# Designing a nanobody against dynein light chain Tctex-type 1

The target is dynein light chain Tctex-type 1 from land plants (Embryophyta).

Target sequence: MPPKENEDAMFILDEIKTVIKDSIDEAIGSQQFNHDKVTHWTNGVSESCIKRLAVLNKPFKYVVTTVIMQKNGAGMIMATSCFWDKAADGSNTIRWENKTMYVIVTVFGAAI

Starting nanobody, numbered sequentially along the chain: EVQLVESGGGLVQAGGSLRLSCVASGITIRFDLLAWYRQPPGNERDWVATIADDVTLYADSVKGRFTVSRDNAKNTLYLQMNSLEPEDTATYYCWDRDNNIWGQGTLVTVSS

A model of the two together, with the target as the first chain:
């Protein structure tokens, strides 16, 4: 009953999900929206994600996008489209929120 | 001969603790990306935790209760499991992702 042998080259969604959540927690924690800090947080989340992804030592190129949006009644629709190898490449998006803001992070991994 | 051997599994009451060990022979795991997976009875294998260099990642279901660590002098990977729940019942496997080697597993049974 061992796990499948060919998973070592796959984009592992559960690991990426955890990378994103830990990066948000490290950069923002429990803080509420603050116009003076939002650029710093956006960069911090993205950089934290990249640092963690680089240690995973996988044959992937990564792209990380981070969006922080104040809750003010406006709607937002976000979509992604990729032309790639669905069996080898992947992405994961985490929608995080607190009382005053949304934080939306997507990690794209393209196998090389 | 290269192998990973898990030990430390057994029967434990809910709320209890166990420490799993994964001893490597024939390779040095010091710089490898290592992971713990578990397979609950009759279910697919689930990711539990990953350690690479200084980075540790955990599945949501175990975060705060399980700790992965490595002792390079003993060439051994550990999983400390605290506050065990019946849902943690599974066969636990260690995986060296860089060499694509799995252990044979150690059974953990958590009774209510």
């Amino acid at each position: 009953m061992p796990p499948k042998e060919n998973e070592d080259a796959m984009f592992i969604l559960d690991e990426i999900k955890t990378v994103i959540k830990d990066s948000i927690d490290e950069a923002i924690g429990s803080q509420q929206f603050n116009h003076d800090k939002v650029t710093h947080w956006t960069n911090g989340v993205s950089e934290s994600c990249i640092k963690r992804l680089a240690v995973l030592n996988k044959p992937f190129k990564y792209v990380v996008t981070t969006v922080i949006m104040q809750k003010n009644g406006a709607g937002m629709i976000m979509a992604t489209s990729c032309f790639w190898d669905k069996a080898a490449d992947g992405s994961n998006t985490i929608r995080w929120e607190n009382k005053t803001m949304y934080v939306i992070v997507t990690v794209f991994g393209a196998a090389i | 001969e290269v192998q990973l051997v898990e030990s430390g599994g057994g029967l434990v009451q809910a709320g209890g603790s166990l420490r799993l060990s994964c001893v490597a022979s024939g390779i040095t795991i010091r710089f490898d990306l290592l992971a713990w997976y578990r397979q609950p009875p009759g279910n697919e294998r689930d990711w539990v935790a990953t350690i690479a260099d200084d980075v540790t990642l955990y599945a949501d279901s175990v975060k705060g209760r399980f700790t992965v660590s490595r002792d390079n002098a003993k060439n051994t990977l550990y999983l400390q499991m605290n506050s065990l729940e019946p849902e943690d019942t599974a066969t636990y496997y260690c995986w060296d992702r860089d060499n694509n080697i799995w252990g044979q597993g150690t059974l953990v049974t958590v009774s209510s």

All structures and binding outcomes here are model predictions, not measurements.

## Thr50→His + Arg97→Lys

Problem: Is this variant predicted to improve on the starting design?

Solution: No, it is a step backward. Originally, Thr50 in CDR2 hydrogen-bonds to target Glu15, and Arg97 in CDR3 forms a salt bridge with the same residue. The variant has no reliable pose. Disturbing both partners of Glu15 may be the cause, but the two effects cannot be separated.

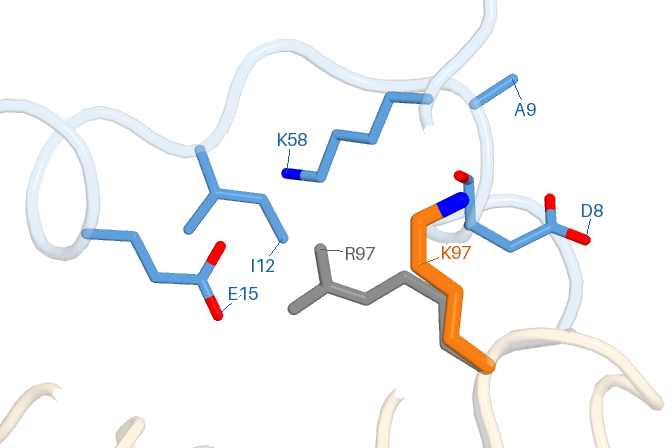
Arg97→Lys overlaid on the earlier pose near target Asp8, Glu15 and Lys58, with the old side chain gray, the new one orange and target residues blue. Here and below, any dashes link polar atoms that lie close in one sampled model; the text goes by what most predictions agree on, which may be fewer bonds.

## Val55→Leu

Problem: Would the nanobody be expected to bind better or worse after this CDR2 mutation?

Solution: Much better. The binder's valine touches only target Val55, whereas leucine also reaches Arg52 and Leu56 on the same helix. The longer hydrophobic side chain probably buries more of this patch, outweighing a lost contact between binder Trp95 and target Glu7. This variant becomes the working design.

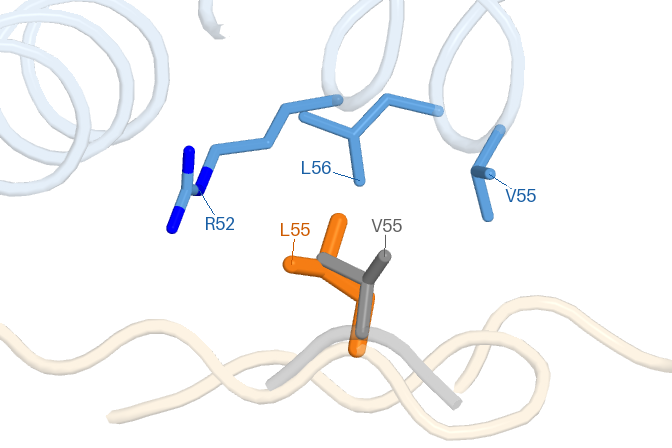
Val55→Leu beside target Arg52, Val55 and Leu56.

## Leu55→Met + Arg97→Lys

Problem: Should this variant be considered a predicted downgrade from the working design?

Solution: Yes, a large one. In the working design, Leu55 covers the helical patch, while Arg97 pairs with target Glu15 and hydrogen-bonds to target Asn57. The variant cannot be placed with confidence, so these conservative-looking mutations leave no new contacts to interpret.

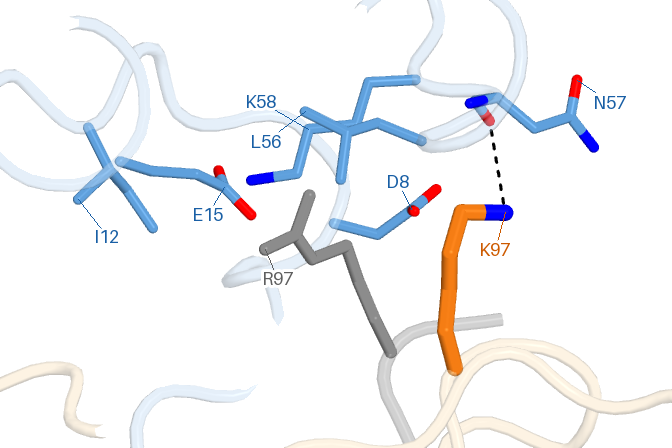
Arg97→Lys near target Glu15, Asn57 and Lys58.

## Arg97→Lys + Asn100→Arg

Problem: Is the predicted effect of this CDR3 pair beneficial, detrimental or neutral?

Solution: Detrimental. Lys97 keeps the hydrogen bond to target Asn57 but loses the salt bridge to Glu15. Position 100 stays peripheral, grazing target Asp8 instead of Glu5 and Asn6. Binder Asp60 also loses its salt bridge to target Lys17, so two ion pairs disappear with little apparent compensation.

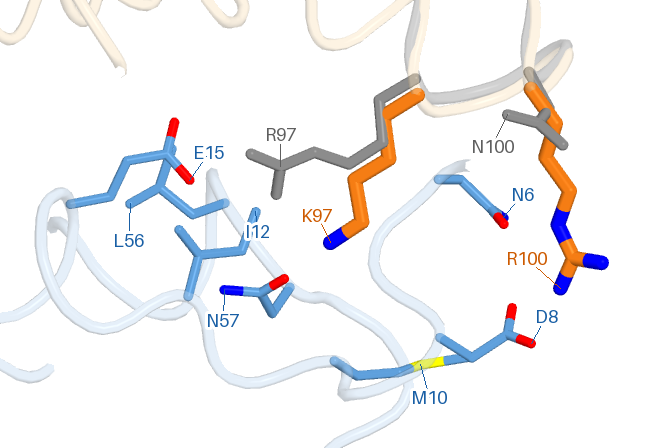
Arg97→Lys + Asn100→Arg near target Asp8, Glu15 and Asn57.

## Arg97→Lys

Problem: Does this mutation alone improve predicted binding over the working design?

Solution: No, it is a long step backward. Lysine loses arginine's bonds to target Glu15 and Asn57 and only brushes Ile12. The charge is unchanged, so the difference probably lies in geometry: lysine's single amino group cannot bridge partners as a broad guanidinium group can.

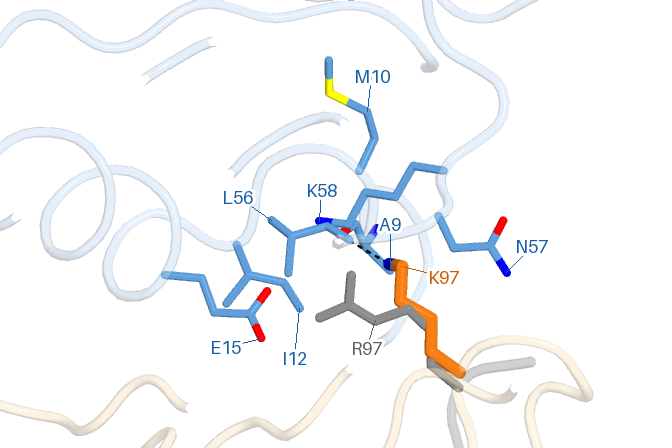
Arg97→Lys among target Ile12, Glu15 and Asn57.

## Leu57→Ala + Arg97→Lys + Asn100→Asp

Problem: Do these mutations make modelled binding better or worse?

Solution: Much worse, and no dependable pose emerges. Binder Leu57 in CDR2 ordinarily rests against target Thr18, Val19 and Leu56, a surface alanine is probably too short to cover, while Asn100 makes only glancing contact. Since Lys97 is costly by itself, neither accompanying mutation can be judged.

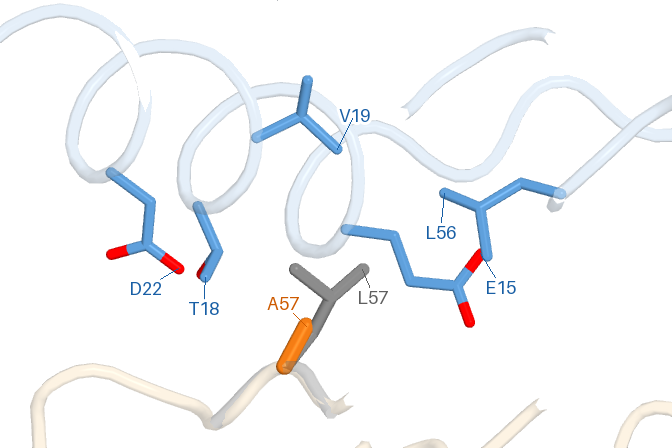
Leu57→Ala overlaid on the earlier pose near target Thr18, Val19 and Leu56.

## Leu33→Asn + Asp53→Glu + Tyr58→Ile

Problem: Do the predictions mark this variant as a downgrade?

Solution: No, an upgrade. In CDR1, Asn33 replaces leucine's packing against target Leu56 with a hydrogen bond to that residue's backbone. In CDR2, the longer Glu53 lies against target Val55, which aspartate only skims. Ile58 loses tyrosine's backbone hydrogen bond to target Thr18. The gains plausibly outweigh that loss, and all three mutations enter the working design.

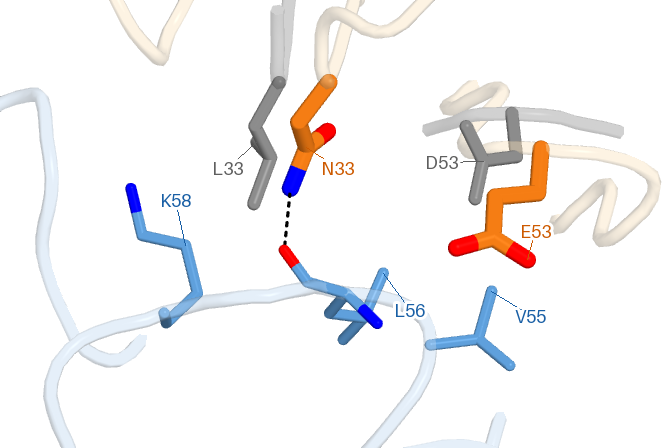
Leu33→Asn + Asp53→Glu beside target Val55, Leu56 and Lys58.

## Leu57→Gln + Arg97→Ile

Problem: Which label fits the prediction for this pair: beneficial, detrimental or neutral?

Solution: Strongly detrimental. Glutamine puts a polar amide where leucine contacts target Glu15, Thr18, Val19 and Leu56. Isoleucine cannot reproduce arginine's salt bridge to Glu15, although it removes a positive charge near target Lys58. Either mutation could be responsible, and the pose is too uncertain to say more.

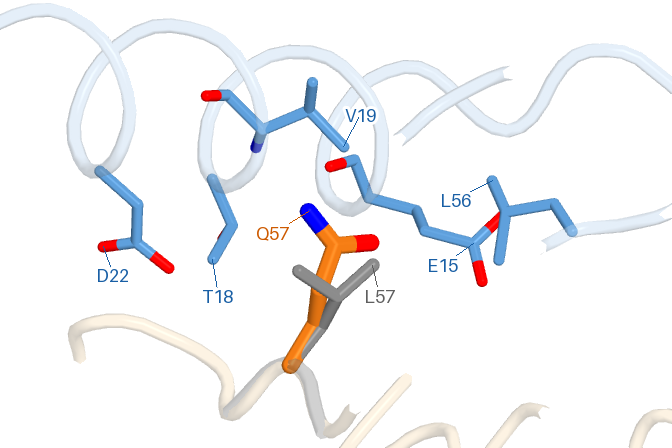
Leu57→Gln overlaid on the earlier pose near target Thr18, Val19 and Leu56.

## Glu53→Asp + Leu55→Val

Problem: Is restoring these two starting residues a predicted improvement?

Solution: No, it is a setback. Asp53 hardly reaches target Val55, and the binder's valine gives up leucine's contacts with target Arg52 and Leu56. Both side chains lose one carbon, which supports the idea that CDR2 needs reach to cover this helix.

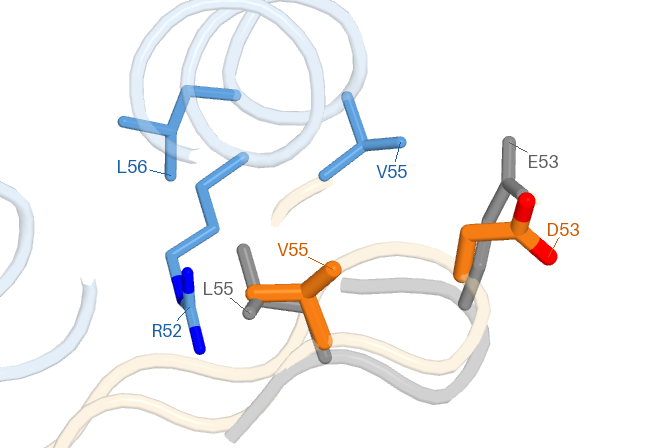
Glu53→Asp + Leu55→Val facing target Arg52, Val55 and Leu56.

## Asn33→Ser + Leu55→Met

Problem: Is binding expected to be better or worse with this pair?

Solution: Better. Ser33 keeps the hydrogen bond to the backbone of target Leu56, and Met55 covers the same three target residues as leucine. Binder Arg97 gains packing against target Asn57. Such similar contacts do not clearly explain the gain, but they suggest that Lys97 was the trouble in the earlier methionine variant. Both mutations join the working design.

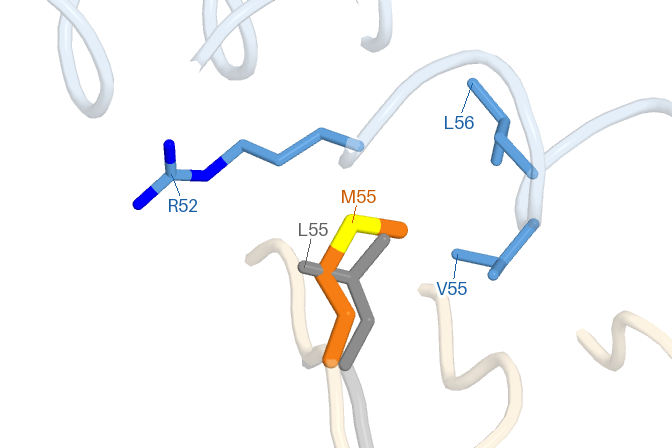
Leu55→Met against target Arg52, Val55 and Leu56.

## Ala52→Tyr + Glu53→Asp + Arg97→Leu

Problem: Should this variant count as a computed downgrade?

Solution: Yes, a severe one, with no trustworthy pose. Binder Ala52 and Glu53 both sit against target Val55, where tyrosine may be too bulky and aspartate too short. Leucine's side chain also cannot replace Arg97's salt bridge to target Glu15 or its hydrogen bonds to the backbone of Met10 and Leu56. Any of these could contribute.

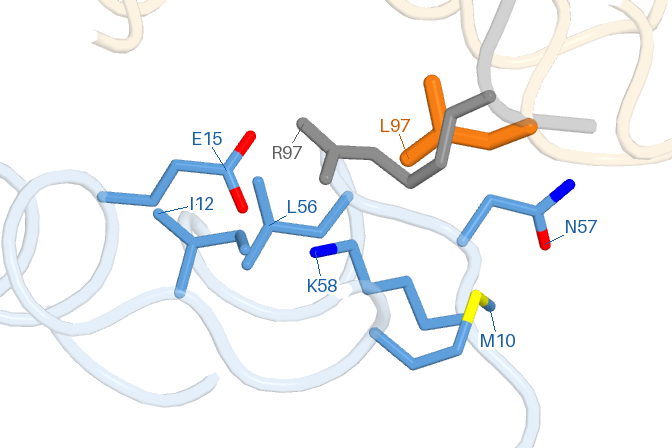
Arg97→Leu near target Met10, Glu15, Leu56 and Asn57.

## Leu57→Phe + Arg97→His

Problem: Is this pair modelled as beneficial, detrimental or neutral?

Solution: Highly detrimental. Phenylalanine stays hydrophobic, but its rigid ring may not fit leucine's place among target Thr18, Val19 and Leu56. Histidine is shorter than arginine and mostly uncharged, so it is unlikely to keep the same polar network. Without a credible pose, both explanations remain tentative.

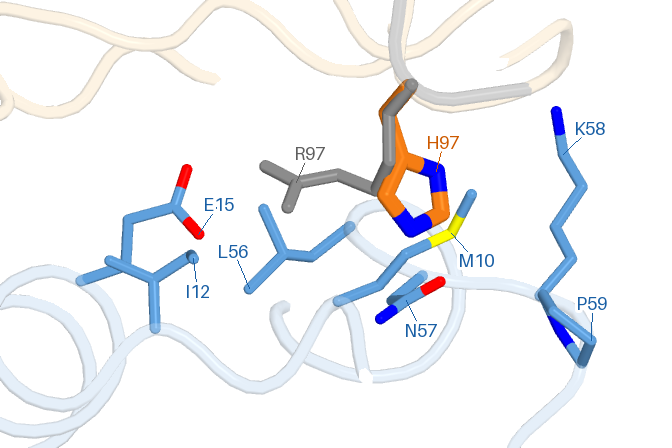
Arg97→His overlaid on the earlier pose near target Met10, Glu15 and Asn57.

## Leu34→Met + Arg97→Asn

Problem: Is this variant expected to bind better than the working design?

Solution: Yes, it is an improvement. Asn97 gives up arginine's network, including the Glu15 salt bridge, and hydrogen-bonds to the backbone of target Asn57. Binder Trp95 gains contact with target Lys58, and binder Tyr93 with Met1, while binder Leu57 loses touch with Leu56.

The salt bridge is therefore dispensable in this design, and a compact, neutral amide may suit the loop beside positively charged Lys58. Position 34 in CDR1 makes no steady target contact before or after, but an indirect contribution remains possible. Both mutations are carried forward.

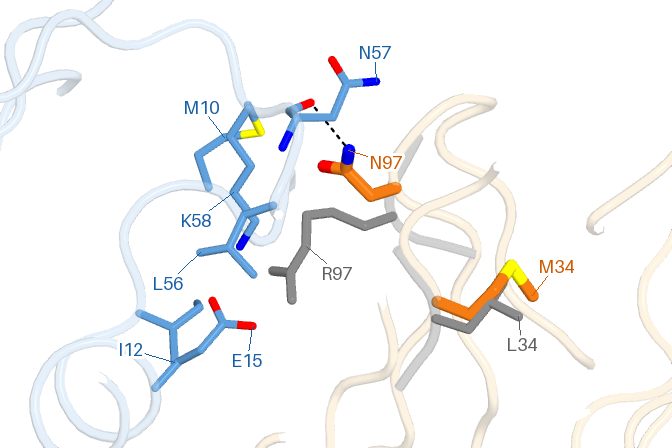
Leu34→Met + Arg97→Asn, shown with target Glu15, Asn57 and Lys58.

## Glu53→Tyr + Trp95→Phe

Problem: Does predicted binding get better or worse with these mutations?

Solution: Worse. Tyr53 still touches target Val55, but Phe95 in CDR3 contacts target Asp8 in place of Lys58, and binder Asn97 loses its hydrogen bond. New packing by binder Ser33 on target Leu56 and binder Asp98 on target Asn57 apparently does not compensate. Tryptophan's larger ring may help seat CDR3, though its effect is not isolated.

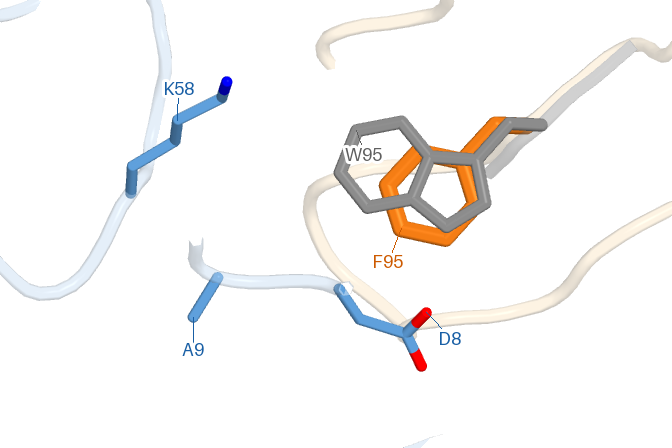
Trp95→Phe near target Asp8, Ala9 and Lys58.

## Ser33→Asp + Ile58→Met

Problem: Is this variant a downgrade according to the predictions?

Solution: Yes, a substantial one, and its pose is unresolved. Ser33 hydrogen-bonds to the backbone of target Leu56, probably as a donor to the carbonyl, a role that charged aspartate cannot fill. Ile58 only grazes target Thr18, which makes position 33 the likelier cause without proving it.

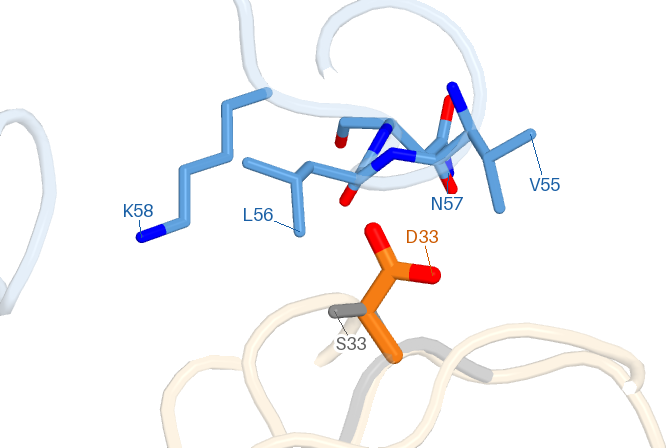
Ser33→Asp overlaid on the earlier pose near target Leu56, Asn57 and Lys58.

## Ser33→Gly + Asn97→Leu

Problem: Would you label the computed effect beneficial, detrimental or neutral?

Solution: Very detrimental. Gly33 loses steady contact with the target, and Leu97 leans on target Lys58 instead of bonding to the backbone of Asn57. Binder Ile58 gains a backbone hydrogen bond to target Thr18, but that seems a poor exchange for two polar anchors on neighboring target residues.

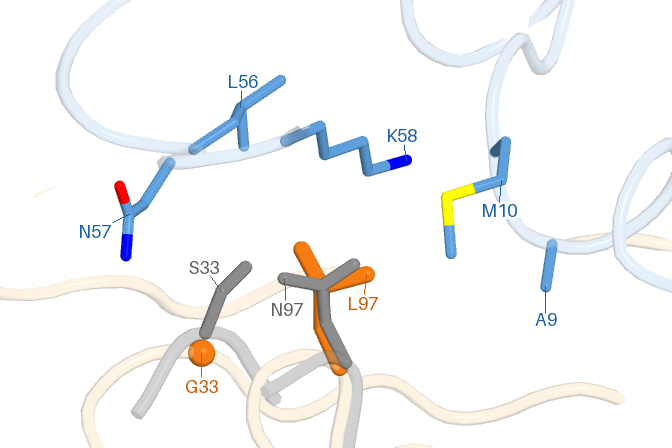
Ser33→Gly + Asn97→Leu beside target Leu56, Asn57 and Lys58.

## Met55→Glu + Asn97→Asp

Problem: Does this pair yield a predicted improvement?

Solution: No, it is a major step backward, with no convincing pose. Glutamate brings charge to methionine's largely hydrophobic contact with target Arg52, Val55 and Leu56. Aspartate keeps asparagine's shape but loses the donor that probably binds the backbone of target Asn57. Nearby Arg52 and Lys58 apparently are not enough to make this acidic pair favorable.

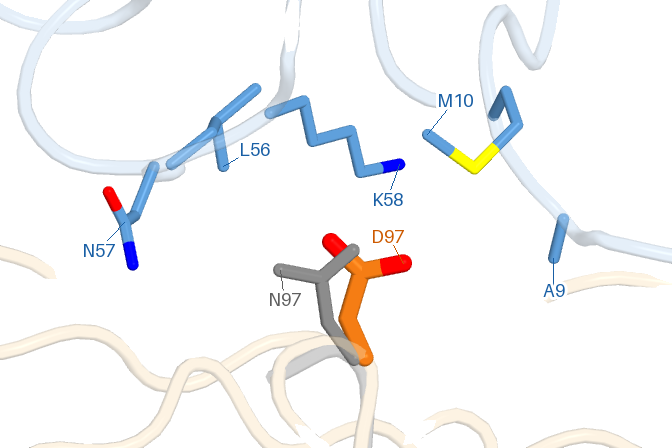
Asn97→Asp overlaid on the earlier pose near target Leu56, Asn57 and Lys58.

## What the target wants from a binder

The best design overall is the working design left by Leu34→Met + Arg97→Asn. It differs from the start at Ser33, Met34, Glu53, Met55, Ile58 and Asn97, and is predicted to bind far better, with a confidently modelled interface.

Final sequence: EVQLVESGGGLVQAGGSLRLSCVASGITIRFDSMAWYRQPPGNERDWVATIAEDMTLIADSVKGRFTVSRDNAKNTLYLQMNSLEPEDTATYYCWDNDNNIWGQGTLVTVSS

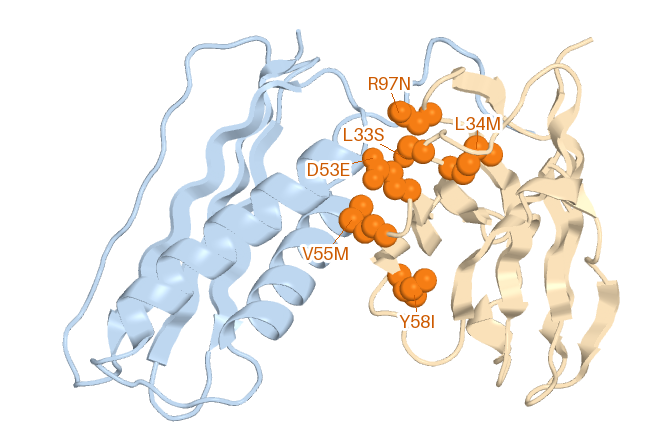
The whole final complex, with the target pale blue, the binder pale orange and side chains that differ from the start as orange spheres.

On the helix bearing target Arg52, Val55 and Leu56, the predictions favor leucine or methionine at binder position 55, flanked by small Ala52 and the longer Glu53. Only Val55→Leu shows its benefit in isolation.

Along target Leu56, Asn57 and Lys58, they favor compact, neutral hydrogen-bonding side chains: serine or asparagine at binder position 33 and asparagine at 97, with Trp95 against Lys58 and Asp98 bonding to Asn57.

On the helix spanning target Asp14 to Asp22, the favored design keeps binder Trp47 and Leu57 for packing, Thr50 bonded to Glu15, Asp60 paired with Lys17 and Lys21, and Lys63 paired with Asp22. Binder Arg45, Tyr93 and Trp102 hold the target's first three residues. The framework contacts among these are never tested by mutation.

The predictions argue most directly against lysine at binder position 97. With less certainty, because the mutations come in combinations, they also disfavor replacing Leu57 or Trp95, putting glycine at 33 or hydrophobic residues at 97, and placing acidic residues at 33, 55 or 97.